# Edits to an antibody Fv against a DUF1508 protein

The target was a DUF1508 domain-containing protein from Marinilabiliaceae.

Target sequence: MKFVISKKSEGAYQFFLKNAENKPVLWSPRFATKNQCLDGIAHLRRHVQAEPTFDKWQTDSGRYVFHLKSNDGHLLAMSAPFGSKFECVRHISEVKENISSEIEGDVSY

Starting Fv, numbered sequentially along each chain: VH: QVQLQESGPGLVKPSQTLSLTCSFSGFSDPNDINIIGWIRQPSGKGLEWLAHIDDEGDKRYNPSLKSRLTISKDTSKNQVSLKITSVTAADTAVYFCAHISDPDGALDYWGQGTLVTVSS VL: DIQMTQSTSSLSASVGDRVTITCRASQSVRNMLNWYQQKPGKAVKLLIYYANILESGVPSRFSGSGSGTDYTLTISSLQQEDFATYFCQQSFSTPYTFGQGTKLEIK

Predicted complex (target, then binder):
Amino acid sequence: MKFVISKKSEGAYQFFLKNAENKPVLWSPRFATKNQCLDGIAHLRRHVQAEPTFDKWQTDSGRYVFHLKSNDGHLLAMSAPFGSKFECVRHISEVKENISSEIEGDVSY
Amino acid sequence: QVQLQESGPGLVKPSQTLSLTCSFSGFSDPNDINIIGWIRQPSGKGLEWLAHIDDEGDKRYNPSLKSRLTISKDTSKNQVSLKITSVTAADTAVYFCAHISDPDGALDYWGQGTLVTVSS
Amino acid sequence: DIQMTQSTSSLSASVGDRVTITCRASQSVRNMLNWYQQKPGKAVKLLIYYANILESGVPSRFSGSGSGTDYTLTISSLQQEDFATYFCQQSFSTPYTFGQGTKLEIK
């Protein structure tokens, strides 16, 4: 897994955690600056390495998702949708194991 | 900058098919999944989500209109189209296209809207 | 379908006032609740997403709060340009649904 930072538009940056197939597993909120986005990755890492809470549920389409929130309720990341509860729980474990993944070089699109 | 623009017929006769096109540009990340949706607003009324389509061709429709709606995408032209069959006066509205942010589902960029009037 | 209710259809306020607009969902939407501003002749503008995250370029006088079924939009010090209609929208499940809107009128 690797972290990727994307510039969505002027004043809108977002990070992803991508798997080996280059598919997003986590999406961040949008940040105004690249530095705030980097700080968001650092905050997510600290949270997951401490006592993380994964809020998970099944959507009405039958897919499974989880959200990561800080202890004070701020959104840290949202998951991709998964086809089964097993896949969702497996990806929670993979996120915990890979949260220290390196940030890929700066990519401006 | 991100831009969306609706194109439509302005006036459509009852029982005909309403065709709308959304042209979009300014998305800078080719790795993003872009979701484009259609929303309408009848005069003096609330907003109604109609349908959306993503870059993988996955579609969702409002169940109340599903039998009359077709959403499609032309990736070579950066266009998303909506068709509404068998229109009536109840389909008179301003029609918006919008970008839908994945995965939060917020409509972060909207077109200006195009008025469609269904009149005999 | 999830029904979104904005109990107040119209508010009158003065420049400098604190304004609160409420939105209730018929079931929990797990903070997947967004706020929009609509002005005549202008594109609809996203203000707040995920209940409380300020969209880039939106003035800091706008804030969102709430959870579960009950959500609020707050304007801490009303400005002349804030005269508009405000909608909440849930993105928890399709069909995505909107509140009926709250028109904010300047006294």

All structures and changes in binding came from prediction, not from measurement.

## Heavy D29->P / light S56->D

The double mutant heavy D29->P / light S56->D ranked far lower than the starting design, which remained the reference. Heavy D29, in CDR-H1, had hydrogen-bonded to target S6 and rested against target Y109, while light S56, in CDR-L2, had bonded to the backbone of target G11. The mutant could not be placed reliably on the target. Proline restricts a backbone and aspartate adds a charge, so either edit could have been responsible.

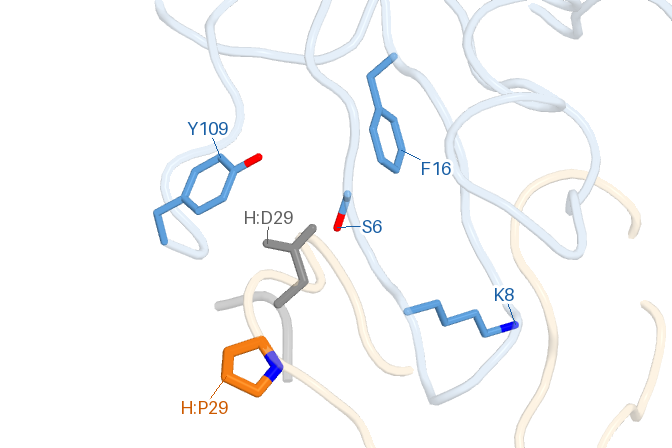
Heavy D29->P with target S6, K8, F16 and Y109, showing the old side chain in gray, the new one in orange and the target residues in blue. The close-ups each come from a single predicted structure, whose polar contacts are dashed; the description keeps to bonds found in a majority of the models.

## Light Y50->E

Light Y50->E made the modelled interaction much weaker and was dropped. This CDR-L2 tyrosine had hydrogen-bonded to target H67 and lain against target H67, K69, L75 and M78. With glutamate, no dependable model of the complex emerged. A carboxylate was probably a poor substitute for a broad ring on this partly hydrophobic patch.

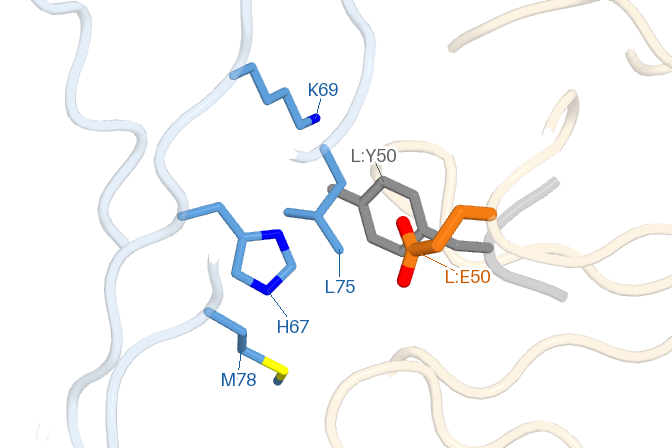
Light Y50->E with target H67, K69, L75 and M78.

## Heavy D102->S

Heavy D102->S ranked higher and became the reference. The CDR-H3 aspartate had only grazed target W27, and the serine made no lasting contact. Elsewhere, light T94 gained a hydrogen bond to target D60, and heavy P30 lost contact with target Y109. Removing a charge with no partner on the target may have helped, although the local contacts did not establish a cause.

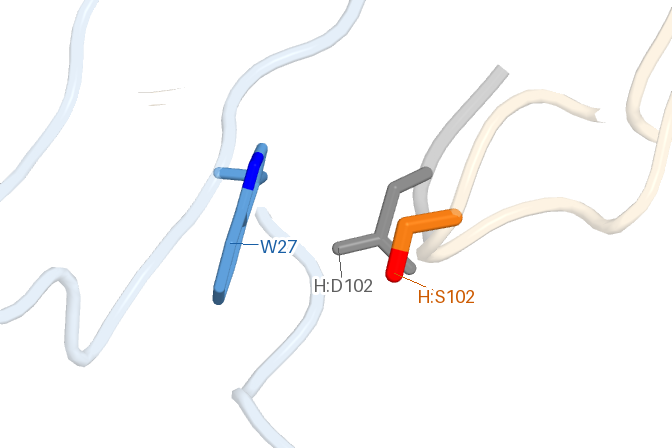
Heavy D102->S beside target W27.

## Light S56->G

Light S56->G had essentially no predicted effect and was not retained. Glycine gave up the hydrogen bond to the target G11 backbone, and light M32 lost its contact with target H67. Both interactions therefore seemed dispensable, and loss of that hydrogen bond alone was unlikely to explain the first mutant's result.

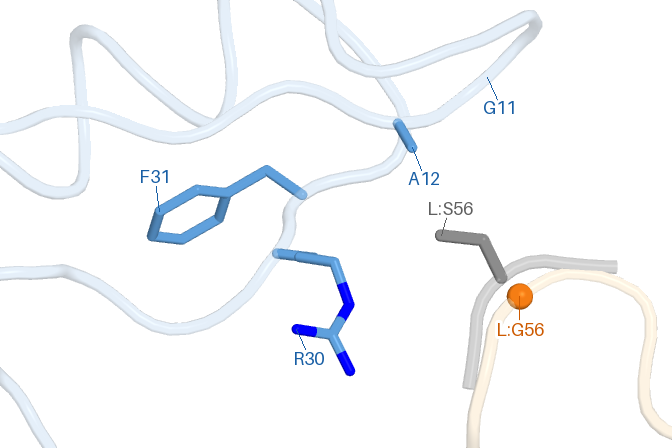
Light S56->G with target G11, A12, R30 and F31.

## Heavy S28->Y

The predicted effect of heavy S28->Y was positive, and the edit joined heavy D102->S in the reference. Neither serine nor tyrosine held a persistent target contact at this CDR-H1 position, and light M32 ceased to touch target H67. The contacts left the gain unexplained, though an indirect effect on the loop's shape was possible.

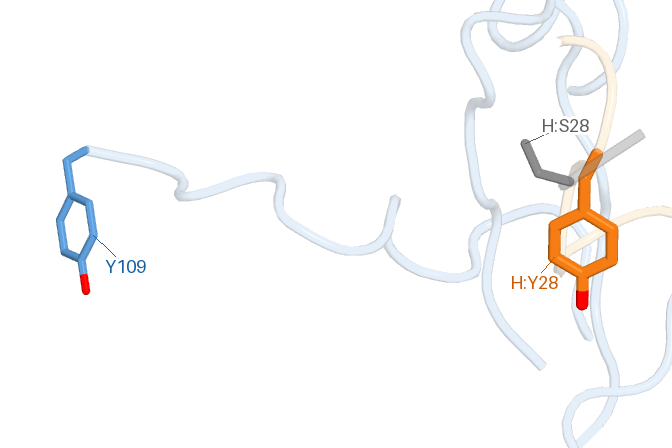
Heavy S28->Y with target Y109.

## Heavy P30->Y / light S93->K

With heavy P30->Y / light S93->K, the design ranked lower, and neither edit was kept. In CDR-L3, lysine lay against target D60 as serine had. In CDR-H1, the proline's glancing contact with target K18 gave way to an equally faint one between tyrosine and target S6.

Heavy Y28 now met target K7 and K8, forming a backbone hydrogen bond with the latter. However, heavy D29 lost its salt bridge to target K8, heavy N31 its hydrogen bond to target S6, and heavy D32 its contact with target F16. This suggested an unfavorable rearrangement of CDR-H1, but the two edits could not be judged separately.

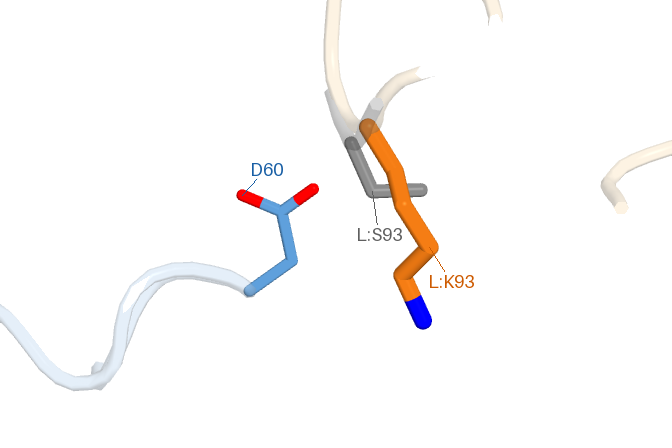
Light S93->K beside target D60.

## Light R30->K

Light R30->K ranked about level with the reference, which stayed in place. The CDR-L1 arginine had formed a salt bridge with target D55 and leaned on target W57. Lysine kept only the tryptophan contact, suggesting that a long side chain against the ring could suffice without the ion pair.

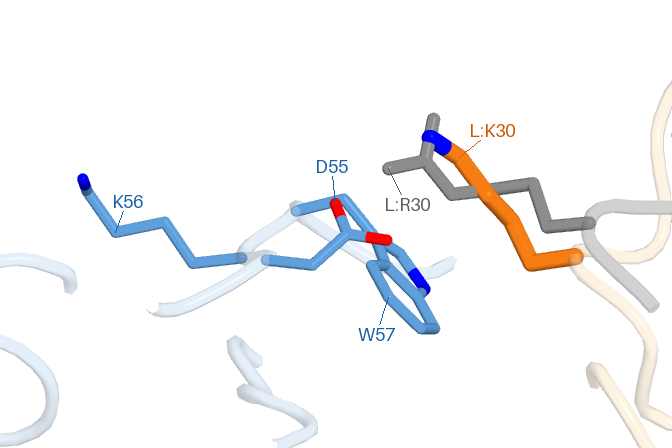
Light R30->K with target D55, K56 and W57.

## Heavy N31->G

The modelled interaction became weaker with heavy N31->G, so asparagine stayed. It had touched target V4 and F16 and hydrogen-bonded to target S6 and K18, and glycine maintained none of this. Heavy D29 also lost its salt bridge to target K8, and heavy D32 its contacts with target F16 and W27. New contacts from heavy Y28 to target K7 and K8 apparently did not compensate.

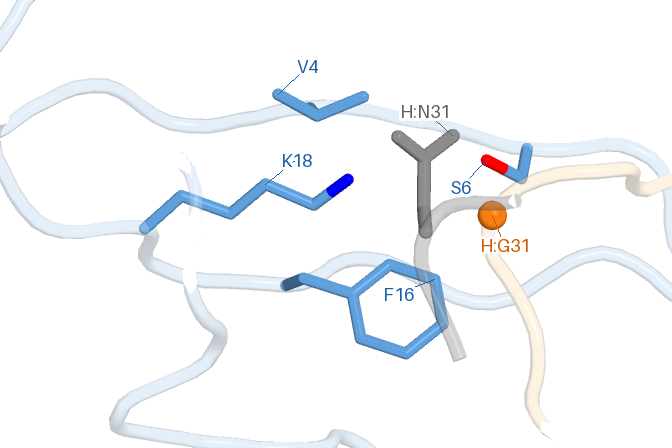
Heavy N31->G with target V4, S6, F16 and K18.

## Light Y49->E

Light Y49->E had a large negative predicted effect and was discarded. Although a framework residue, the tyrosine had covered target P29 and R30 and hydrogen-bonded to that arginine's backbone. Glutamate found no stable partner, despite the nearby positive charge.

Salt bridges appeared from heavy D58 to target R63 and from heavy D108 to target R30, while CDR-H1 lost some contacts and gained a backbone bond to target W27. The new polar interactions seemed unable to replace the ring's fit against the target loop.

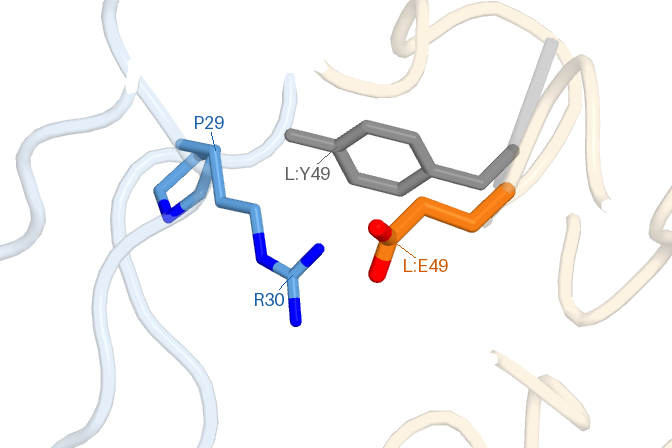
Light Y49->E beside target P29 and R30.

## Heavy S101->G

Heavy S101->G left the ranking about the same, and the reference was unchanged. The CDR-H3 serine's hydrogen bond to target R30 disappeared, and glycine merely brushed target W27. Heavy D29 and P30 gained contact with target Y109, and heavy N31 with target P24. Meanwhile, heavy D32 released target F16 and W27, and heavy Y109 lost its hydrogen bond to target S9. Gains and losses may have roughly cancelled.

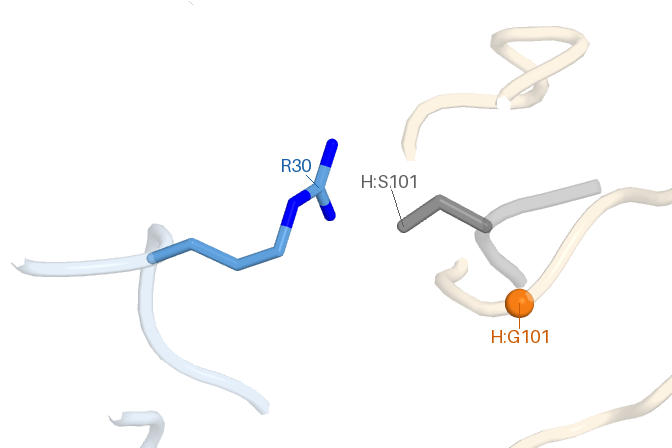
Heavy S101->G beside target R30.

## Heavy N31->F

The heavy N31->F mutant ranked lower and was set aside. Phenylalanine lay against target F16, K18 and P24 but could not reproduce the asparagine's hydrogen bonds to target S6 and K18. Heavy D29 and D32 lost the same contacts as in the heavy N31->G mutant. Since both removing and enlarging the side chain lowered the rank, the site appeared to favor a compact polar group that also kept its neighbors in position.

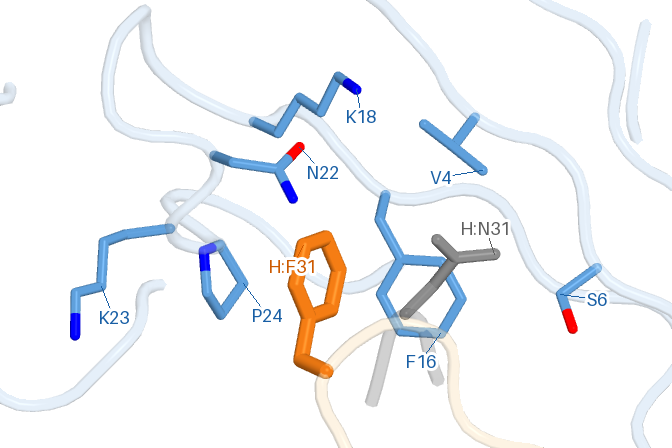
Heavy N31->F among target residues including V4, S6, F16, K18 and P24.

## Heavy P103->Y

Heavy P103->Y greatly weakened the modelled interaction and was not carried forward. Tyrosine touched target W27 and M78, as the CDR-H3 proline had. Around it, however, heavy D104 lost contact with target M78, and heavy D32 with target F16 and W27. Proline's compact ring and constrained backbone probably provided a fit that the larger residue disturbed, even while reaching the same partners.

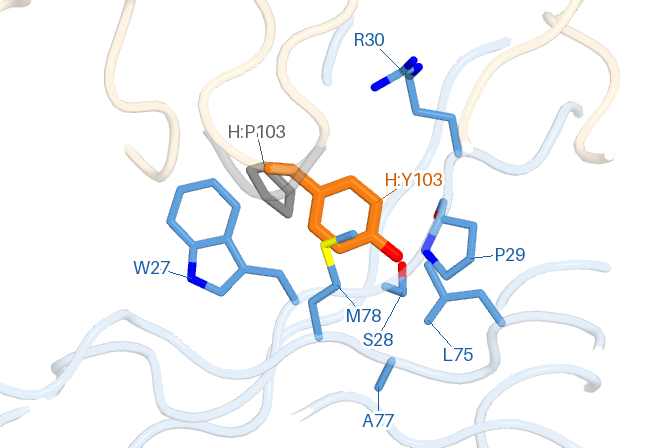
Heavy P103->Y among target residues including W27, P29, R30, L75 and M78.

## Light S93->T

The predicted effect of light S93->T was neutral, and the reference kept serine. Both residues rested against target D60. Threonine preserved the hydroxyl and added a methyl group, which the site seemed to accommodate without benefit.

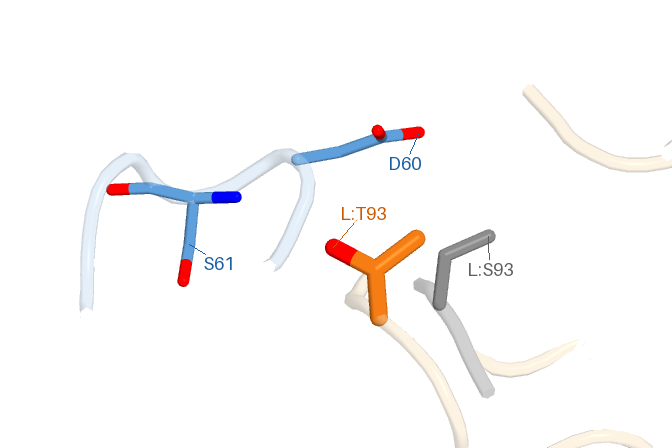
Light S93->T with target D60 and S61.

## Heavy D108->E / light Y50->Q

Together, heavy D108->E / light Y50->Q ranked far lower, and both were dropped. In CDR-H3, the longer glutamate turned a marginal contact with target R30 into a salt bridge. Light Q50 still touched target L75 and M78 but lost the tyrosine's interactions with target H67 and K69. Heavy D58 also gained a salt bridge to target R63, while heavy Y109 lost its bond to target S9. The earlier light Y50->E result made loss of the tyrosine the likelier cause, although neither of these edits was tested alone.

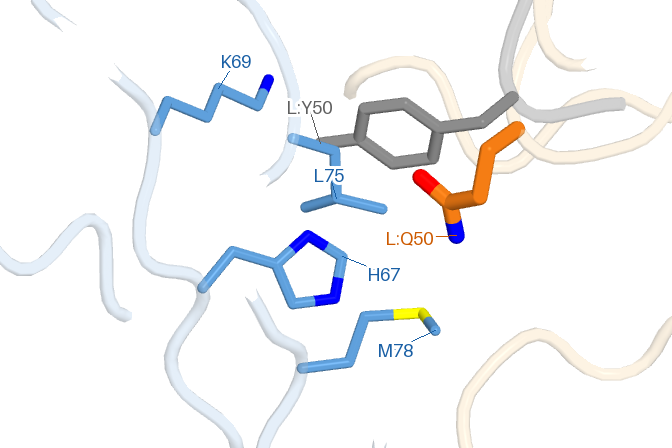
Light Y50->Q with target H67, K69, L75 and M78.

## Heavy S101->G / light N31->S

The modelled interaction grew stronger with heavy S101->G / light N31->S, and this mutant became the reference. Glycine again exchanged the hydrogen bond to target R30 for a faint contact with target W27. In CDR-L1, serine just reached target K69, whereas asparagine had made no consistent contact. Heavy F27, D29 and P30 gathered against target Y109, while heavy D32 released target F16 and W27, and heavy Y109 lost its bond to target S9.

Heavy S101->G alone had been neutral against the same reference, so light N31->S appeared to make the difference, either independently or in concert with the glycine. Its own slight contact did little to explain why.

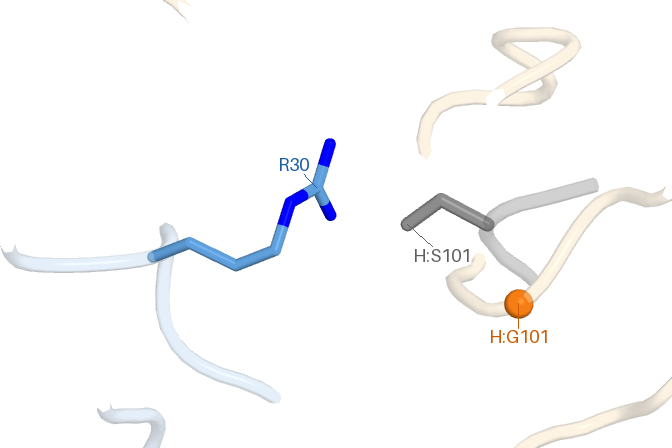
Heavy S101->G with target R30.

## The resulting design

The best design carried heavy S28->Y / heavy S101->G / heavy D102->S / light N31->S. It ranked far higher than the starting Fv, and its interface was predicted with confidence.

Final sequence: VH: QVQLQESGPGLVKPSQTLSLTCSFSGFYDPNDINIIGWIRQPSGKGLEWLAHIDDEGDKRYNPSLKSRLTISKDTSKNQVSLKITSVTAADTAVYFCAHIGSPDGALDYWGQGTLVTVSS VL: DIQMTQSTSSLSASVGDRVTITCRASQSVRSMLNWYQQKPGKAVKLLIYYANILESGVPSRFSGSGSGTDYTLTISSLQQEDFATYFCQQSFSTPYTFGQGTKLEIK

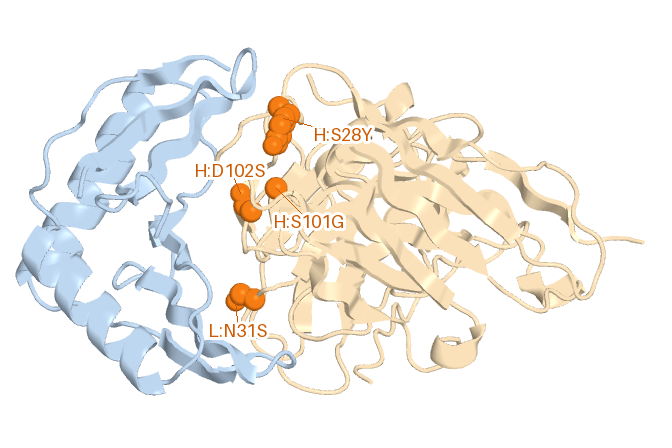
The whole final complex, with the target in pale blue, the binder in pale orange and the side chains that differ from the start as orange spheres.

## What the predictions favored

The predictions favored rings at the center of the interface: tyrosine at light 49 against target R30, tyrosine at light 50 across target H67, K69 and L75, and a compact proline at heavy 103 against target W27 and M78. Every mutant that replaced one of these ranked far lower. Nearby, acidic heavy D104 and light E55 paired with target R30, and hydrophobic light I53 met target P29 and L75, although these positions were never varied.

In CDR-H1, the preferred residue at heavy 31 was the small, polar asparagine, which in the final model hydrogen-bonded to target K18. Acidic heavy D29 and D32 flanked it and paired with target K8. On the light chain, R30 and F92 covered target W57, with lysine an acceptable substitute for the arginine. Light 56 tolerated glycine, and light 93 threonine.

The predicted gains came at positions with little or dispensable direct contact, favoring tyrosine at heavy 28, serine at heavy 102, and serine at light 31 alongside glycine at heavy 101. The models argued against trading the light-chain tyrosines for flexible polar or acidic residues, putting a bulky ring at heavy 103, or stripping heavy 31 of its hydrogen-bonding side chain. Extra salt bridges elsewhere did not rescue designs that had lost either tyrosine.